# Mutating a minibinder against a caspase p20 domain protein

The surface covered by the binder consists of a largely hydrophobic β-strand and the helices and loops around it. It belongs to a caspase family p20 domain-containing protein from Euarchontoglires. All structures here were modeled, so every effect on binding should be read as a prediction and not a measurement.

Target sequence: MENTENSVDAKSIKNLETKVIHGSKSMDSGIFLDNRYKMDYPEMGLCIVINNKNFHKSTGMAPRLGTDVDAASIRETFMNLKYEVRNKNDLSCEEIMNLMYSVSKEDHSKRSSFVCVILSHGEEGKIFGTNGPVDLKRLTKFFRGDLCRSLTGKPKLFIIQVVHN

Starting binder, 74 residues: MSKFVIIIFGDSKLLTFKFDFDNGKVTFSFDTSDDDDDDDDDREEIEFDLDNEDMSFSDRLASIIKLAMEFIIR

Structure prediction before any mutation:
């Protein structure tokens, strides 16, 4: 009898979700896929939330109504995922850059991952500080493996919500 | 007024998820950053239609975060 179990189309997404949640059963469902990130460090990591609601008049950017509700919801979500959440409000470009640099220089050795959530105005490849735009690549660069060694091999997640006019 | 959620993650390879809620689309793109912008940059984009979801923006955002966490970490 020949093996015809190679019908992948109908089950590809479902198989992925199953492997993500439980993986092989090698450790009482504690192990996720052999080559996935190690997530059993003592801490899940930091979750930095940058919530920019009010912008300098020179930017021409309207206040972002509703962003405080979104920031609170995001804080609750990540706290339930056991992250150490740090909320910051209305940061200028320089303050955003200084914050990212400072966080990248912390010792993340006991942390499994890093999360940064940014709620602001934005455009292609850029997000707004309260006084103007910042290139997203400059922010993520602080956390690349050769520049933030205590996060090397660990997932770094940037979640960016923007509003265009 | 357009709202986007862009999720960027990775270590030596960056995965970018762009959620366009006004048009009901999700774009996934893959980029390898350990070689910078070398020839090995086969940037692939996969587009999915979100119009089948009848959810508020807040519910969609929470679901996207949960999916990203399950895909990347769990």

The binder's first strand lay along target K156–Q161, and its helix rested against target residues including I74, F78 and Y83. Each round mutated the current lead, the best design up to that point, and was judged against it.

## Round 1: I8V

With I8V, predicted affinity was lower. Binder I8, in the first strand, had only grazed target K156 and L157, yet removing one methylene left the model without a reliable binding mode. So light a contact did not explain the loss.

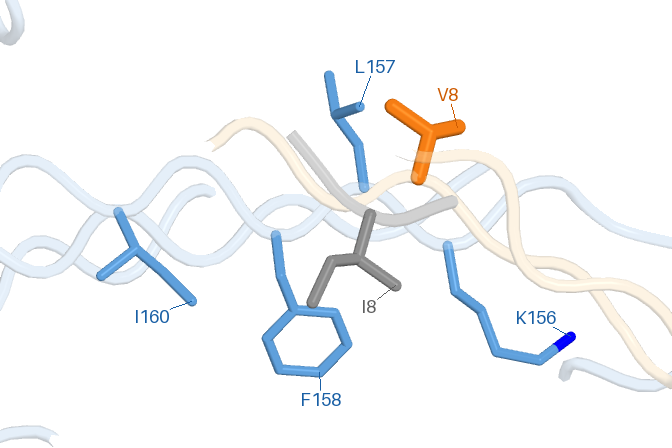
Binder I8V, laid onto the earlier pose near target K156, L157 and F158, with the old side chain gray, the new one orange and target residues blue. Dashes in these pictures mark polar contacts in a single prediction; the discussion ignores those that don't recur across predictions.

## Round 2: M1K

M1K was predicted to impair binding. The binder's terminal methionine had brushed target V163 and H164, and the lysine variant could not be placed with confidence. A charge may have suited this spot less well than a nonpolar chain.

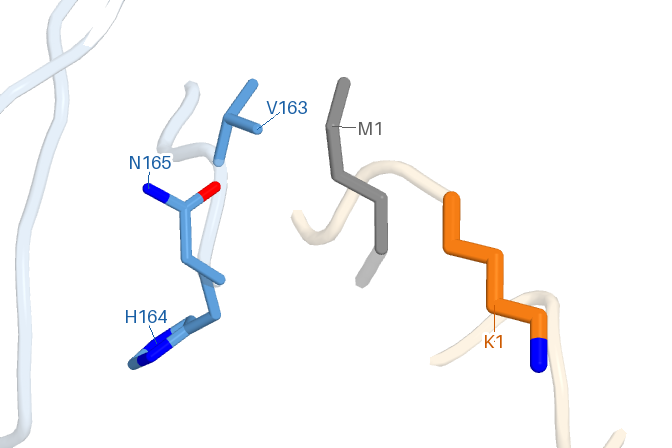
Binder M1K, laid onto the earlier pose beside target V163, H164 and N165.

## Round 3: V5T/I7K/R74H

V5T/I7K/R74H ranked lower. Binder V5 and I7 had lain loosely along target L157–I160, and terminal R74 near target I21. No dependable pose remained. A hydroxyl and a charge beside a hydrophobic strand were plausible liabilities, although no mutation was isolated.

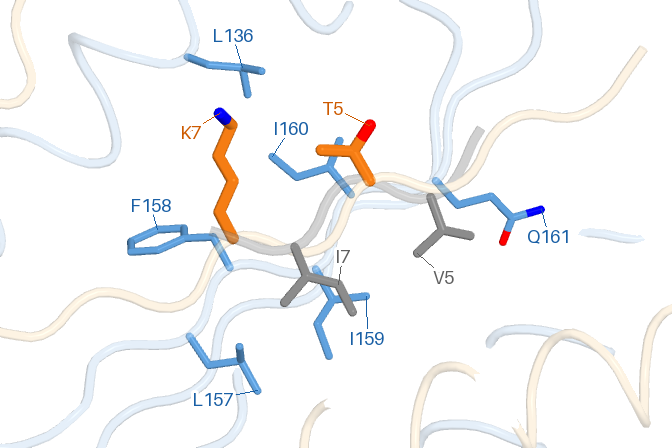
Binder I7K and V5T, laid onto the earlier pose along target L157–Q161.

## Round 4: I8W/D11V/F71Y

The calculation strongly disfavored I8W/D11V/F71Y, and the binding mode became uncertain. Binder loop residue D11 had formed a salt bridge with target K156 and a hydrogen bond to the target G153 backbone, neither of which a valine side chain can make. The larger residues at strand position 8 and helix position 71, previously in light contact, may also have contributed.

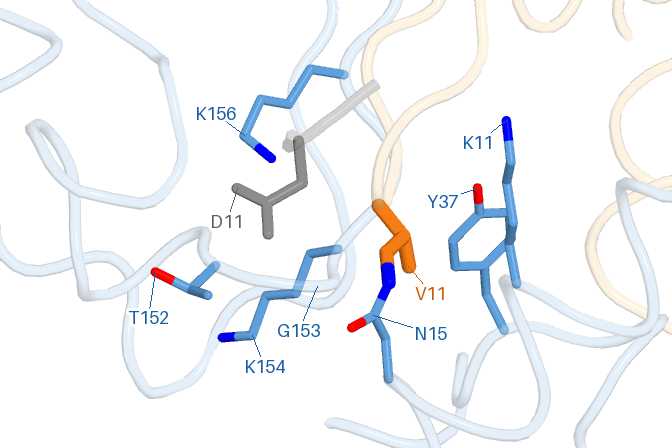
Binder D11V near target G153, K154 and K156.

## Round 5: F4L/V5Y/G10W

Predicted affinity was lower for F4L/V5Y/G10W, which yielded no trustworthy pose. Binder F4 and V5 had skimmed target I159–Q161, while loop residue G10 had sat near target Y37, K154 and K156. Tryptophan could have crowded that loop, but the strand mutations were equally possible causes.

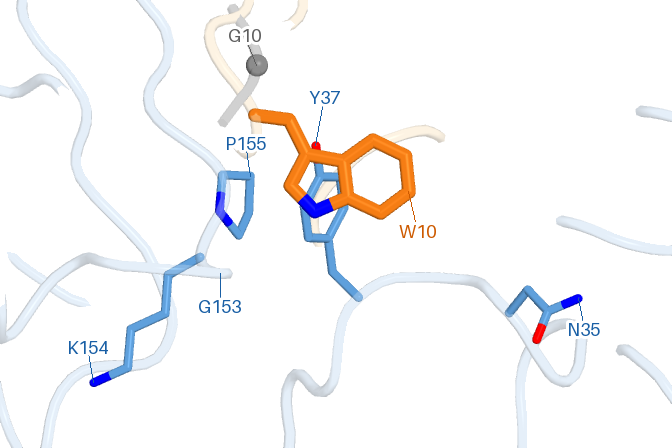
Binder G10W, laid onto the earlier pose near target Y37, G153 and K154.

## Round 6: E70S

E70S was predicted to improve binding and became the current lead. Binder E70, in the helix, had no lasting partner, whereas serine hydrogen-bonded to target E17. The pose shifted, and binder F30 gained packing against target S24 and I31. Replacing a carboxylate with a hydrogen-bond donor probably suited the acidic neighbor.

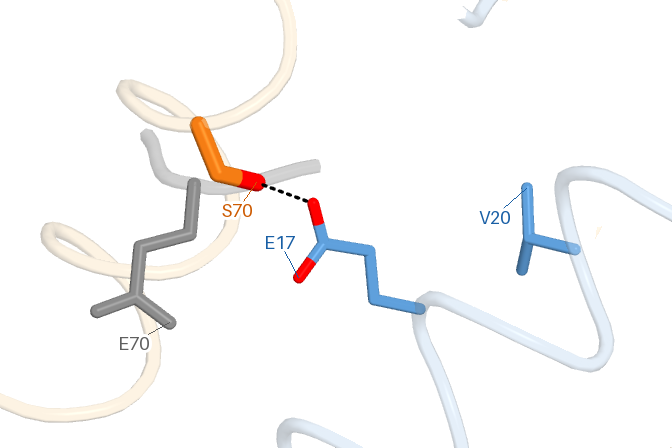
Binder E70S with target E17 and V20.

## Round 7: K3E

K3E left predicted affinity essentially unchanged and was not kept. Binder position 3 retained its backbone hydrogen bond to target V162 and exchanged packing on target H164 for a hydrogen bond. Binder F30 lost its hold on target S24 and I31. Backbone pairing evidently survived the charge reversal.

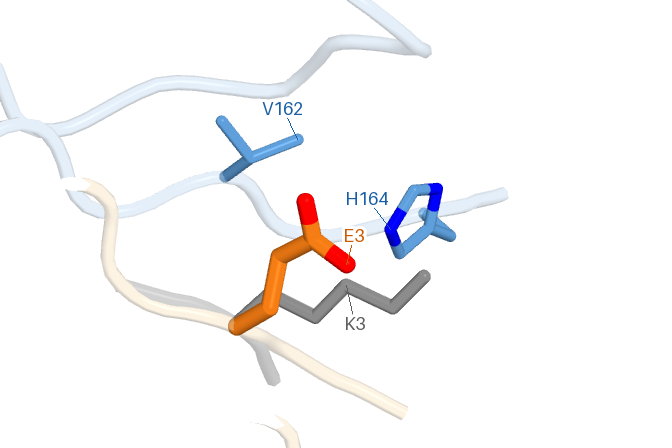
Binder K3E with target V162 and H164.

## Round 8: V5A/F9L/K66M

V5A/F9L/K66M ranked below the current lead. The pose shifted, and the backbone hydrogen bonds from binder positions 3, 5 and 9 to target V162, I160 and K156 disappeared. Binder F9 had nestled among target T140, F143, R144, K156 and F158; leucine met target F32 and L157 instead. Helix position 66 had no steady partner either way. Disturbed strand pairing was a likely cause.

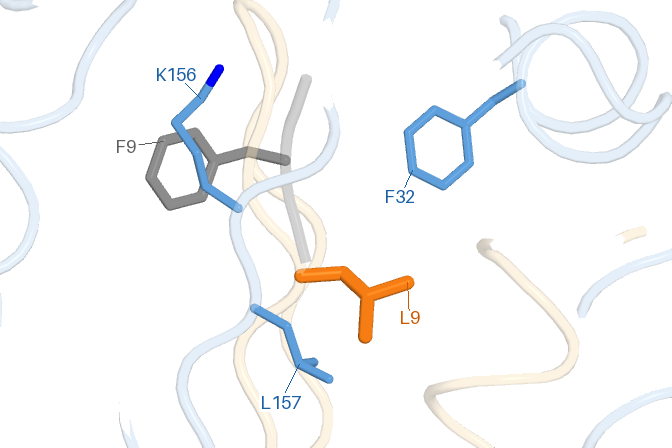
Binder F9L near target F32, K156 and L157, with the old binder laid onto the new pose.

## Round 9: I7G/F17K/L67N

I7G/F17K/L67N was predicted to impair binding severely, leaving no credible pose. Binder I7 had paired with the backbone of target F158, second-strand F17 had covered target V20, and helical L67 had rested on target I13, L16 and E17. Glycine is a poor strand former, and the other replacements put polar groups against nonpolar surface, so all were suspect.

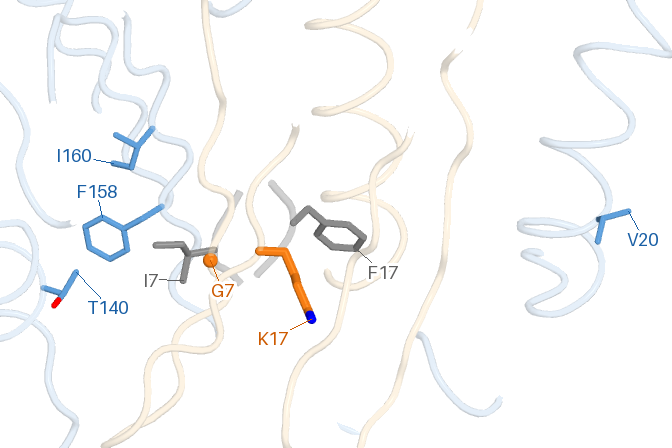
Binder I7G and F17K with target V20, T140, F158 and I160.

## Round 10: K3R/F30N/I46T

The calculation disfavored K3R/F30N/I46T. As the pose moved, binder position 3 lost its backbone bond to target V162. Binder F30 and I46, in the third and fourth strands, had together covered target G23, S24, M27 and I31, but their polar replacements made no lasting contact. Lost cover around target M27 may have mattered.

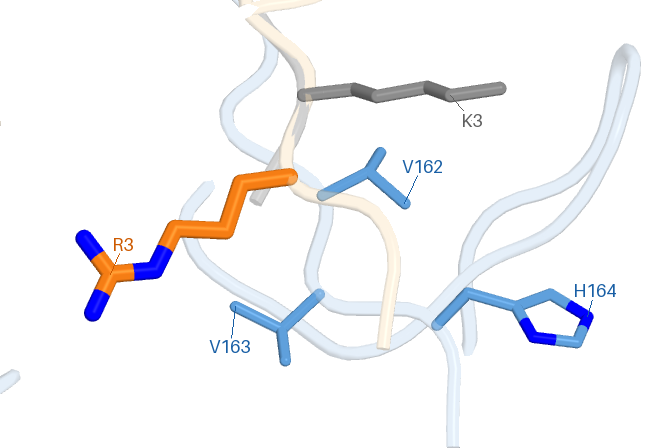
Binder K3R with target V162, V163 and H164.

## Round 11: E47T

E47T ranked higher and joined E70S in the current lead. Neither residue at this fourth-strand binder position touched the target consistently, so contacts did not explain the gain. Threonine's preference for β-strands may have helped the binder's own fold.

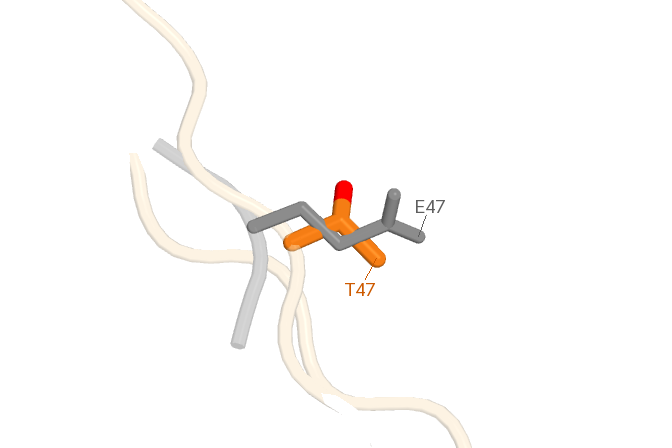
Binder E47T, with no target residue close enough to be drawn.

## Round 12: F19Y

For F19Y, predicted affinity was lower. Binder F19, in the second strand, had packed against target L16, and tyrosine lost that contact. The first strand also slipped, with binder F4 replacing K3 as the backbone partner of target V162. The added hydroxyl was probably hard to accommodate in nonpolar surroundings.

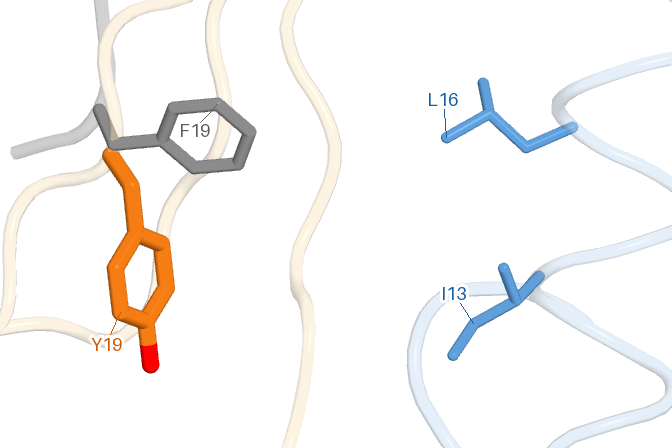
Binder F19Y with target I13 and L16.

## Round 13: F48D/L67R/I72M

F48D/L67R/I72M ranked far lower and could not be positioned reliably. Binder F48, in the fourth strand, and helical L67 had both leaned on target L16, while helical I72 had met target M39, P155 and L157. Introducing charges around that leucine was likely costly, though the methionine's share was unknown.

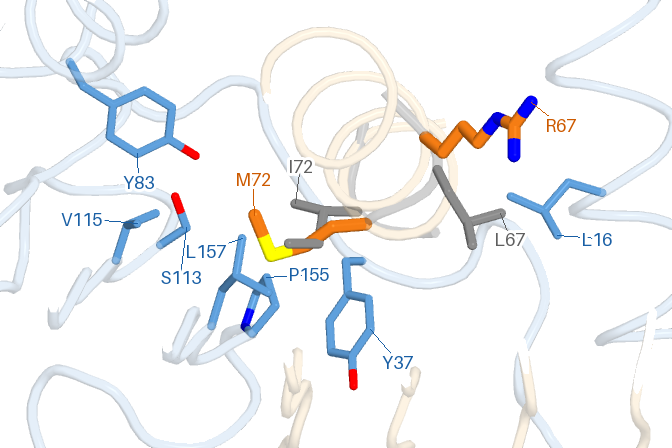
Binder I72M and L67R with target residues including L16, P155 and L157.

## Round 14: F4H

F4H was strongly disfavored by the calculation. Binder F4 had lain against target Q161, and with histidine no convincing pose emerged. This single mutation suggested that a smaller, more polar ring could not replace phenylalanine, either at the interface or within the binder's fold.

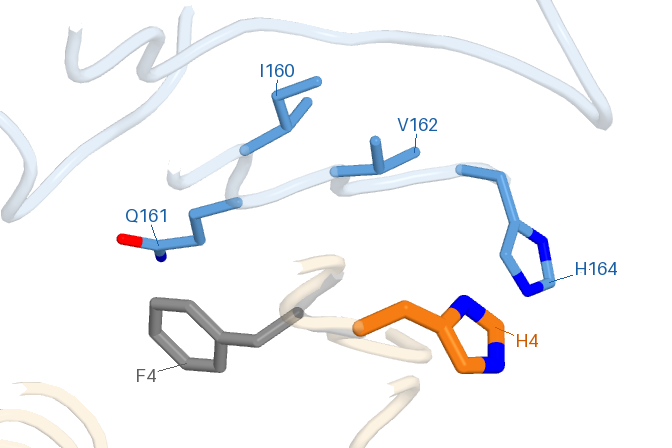
Binder F4H with target I160, Q161, V162 and H164.

## Round 15: E44N

E44N was predicted to impair binding. Binder loop residue E44 had packed on target M27, which the shorter asparagine scarcely reached. Binder contacts with target S12 and L16 were also lost, although binder D11 regained its salt bridge to target K156. Side-chain length may have been useful here.

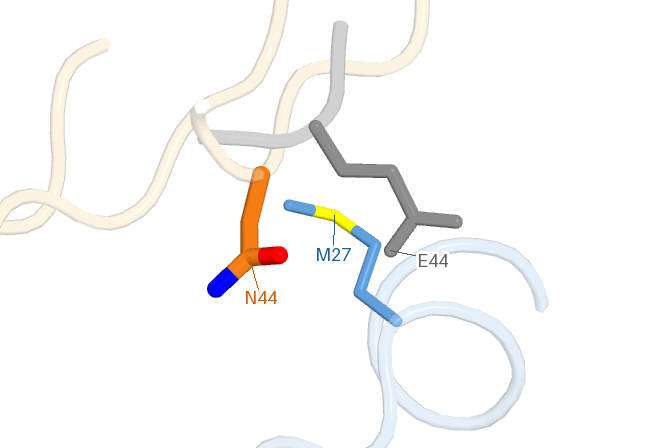
Binder E44N beside target M27.

## Round 16: K18Y

K18Y ranked lower. Binder K18, in the second strand, had formed a salt bridge with target E124, whereas tyrosine found no steady partner. Binder M1 also lost a backbone bond to target H164. The result pointed to a useful charge pair.

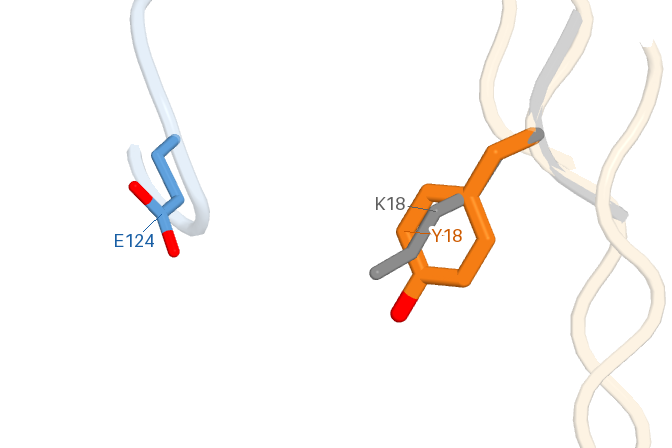
Binder K18Y beside target E124.

## Round 17: L67F/I72V/R74N

Predicted affinity was higher with L67F/I72V/R74N, and all three were carried forward. In the binder helix, position 67 moved from target L16 and E17 to I13 and L16, while V72 kept target M39 and P155 but released L157. Position 74 gave up a salt bridge with target D34 for a glancing contact with target R36.

Elsewhere, binder V5 and A68 gained packing on target I160 and I159, though binder I65 left target T77. The helix may have seated better overall, but no single mutation could be credited.

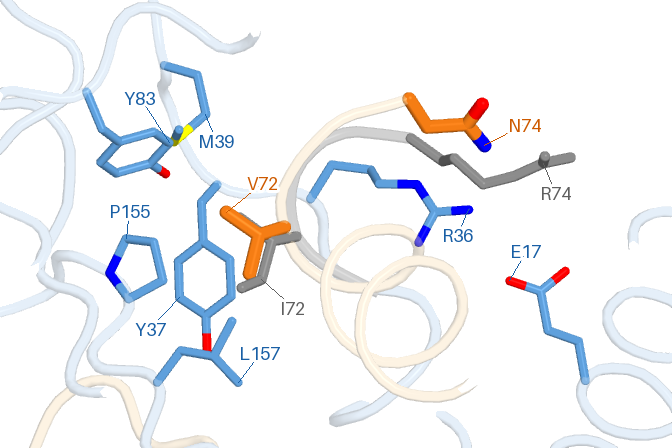
Binder I72V and R74N with target residues including R36, M39, P155 and L157.

## Round 18: F9D/F30V/S63F

F9D/F30V/S63F was favored by the calculation and became the current lead. Binder D9 surrendered the ring's broad packing but, unlike L9 in round 8, retained the backbone bond to target K156. Binder position 30 moved from target M27 and S29 to I31. In the helix, S63 had only skimmed target I13, whereas F63 covered target S12, I13 and L16.

Binder D11 gained bonds to target K156 and the G145 backbone, while G10 lost its hydrogen bonds. New aromatic packing and acidic residues near the target lysine may together have outweighed the losses.

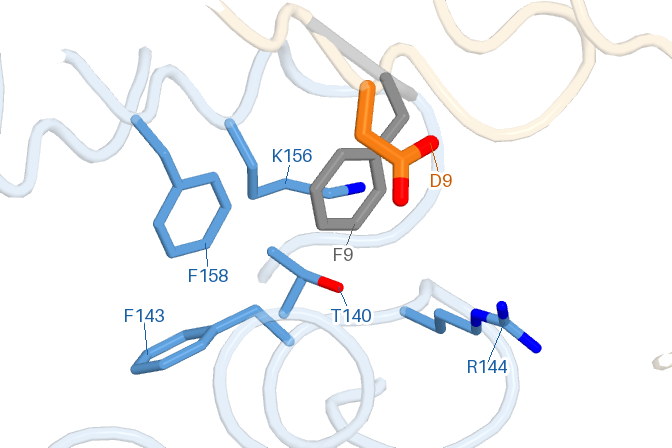
Binder F9D with target T140, F143, R144, K156 and F158.

## Round 19: K13M

K13M ranked about level with the current lead and was not adopted. Binder loop residue K13 had packed on target I31, while methionine only brushed target S26 and M27. Other binder residues traded contacts with target I31 and L33 for ones with S24, S26 and M27, apparently an even exchange.

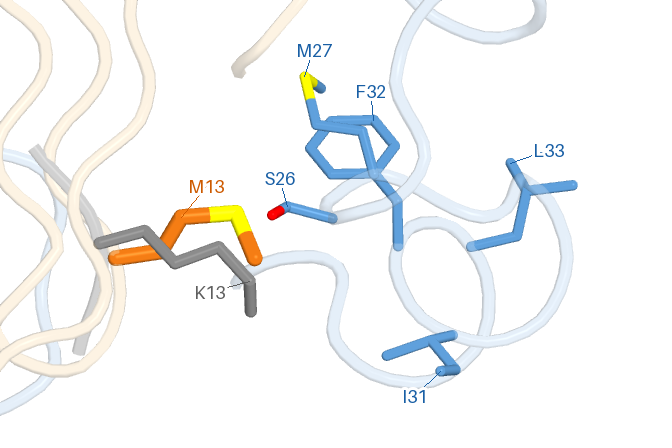
Binder K13M with target S26, M27, I31, F32 and L33.

## The final design and what the target favors

The best design came from round 18 and carried F9D/F30V/E47T/S63F/L67F/E70S/I72V/R74N. It ranked far above the start, with a confidently modeled interface.

Final sequence: MSKFVIIIDGDSKLLTFKFDFDNGKVTFSVDTSDDDDDDDDDREEITFDLDNEDMSFSDRLAFIIKFAMSFVIN

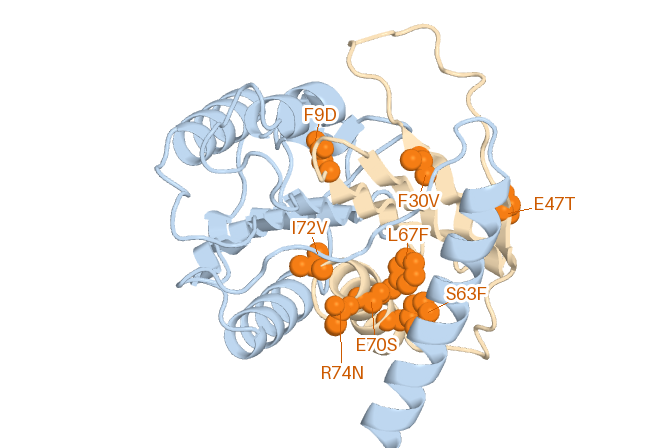
The whole final complex, with the target pale blue, the binder pale orange and side chains that differ from the start as orange spheres.

The predictions favored backbone pairing of binder positions 3, 5, 7 and 9 with target V162, I160, F158 and K156. Positions 3 and 9 could carry a charge, whereas the best designs kept F4, V5, I7 and I8 hydrophobic.

They also favored nonpolar cover for the target helix bearing I13, L16 and V20, supplied by binder F17, F19, F28, F48, F63 and F67. Binder I46 and the long E44 side chain covered target M27. Binder L61, I65 and M69 lined target I74, F78 and Y83, while V72 met target M39 and P155.

Among polar contacts, the predictions favored acidic binder D11 near target K156, basic binder K18 opposite target E124, and serine over glutamate at binder position 70 near target E17. They argued against polar groups facing target L16, histidine at binder position 4, shortening binder I8, lysine at binder position 1, and changes that pulled the paired strand out of register.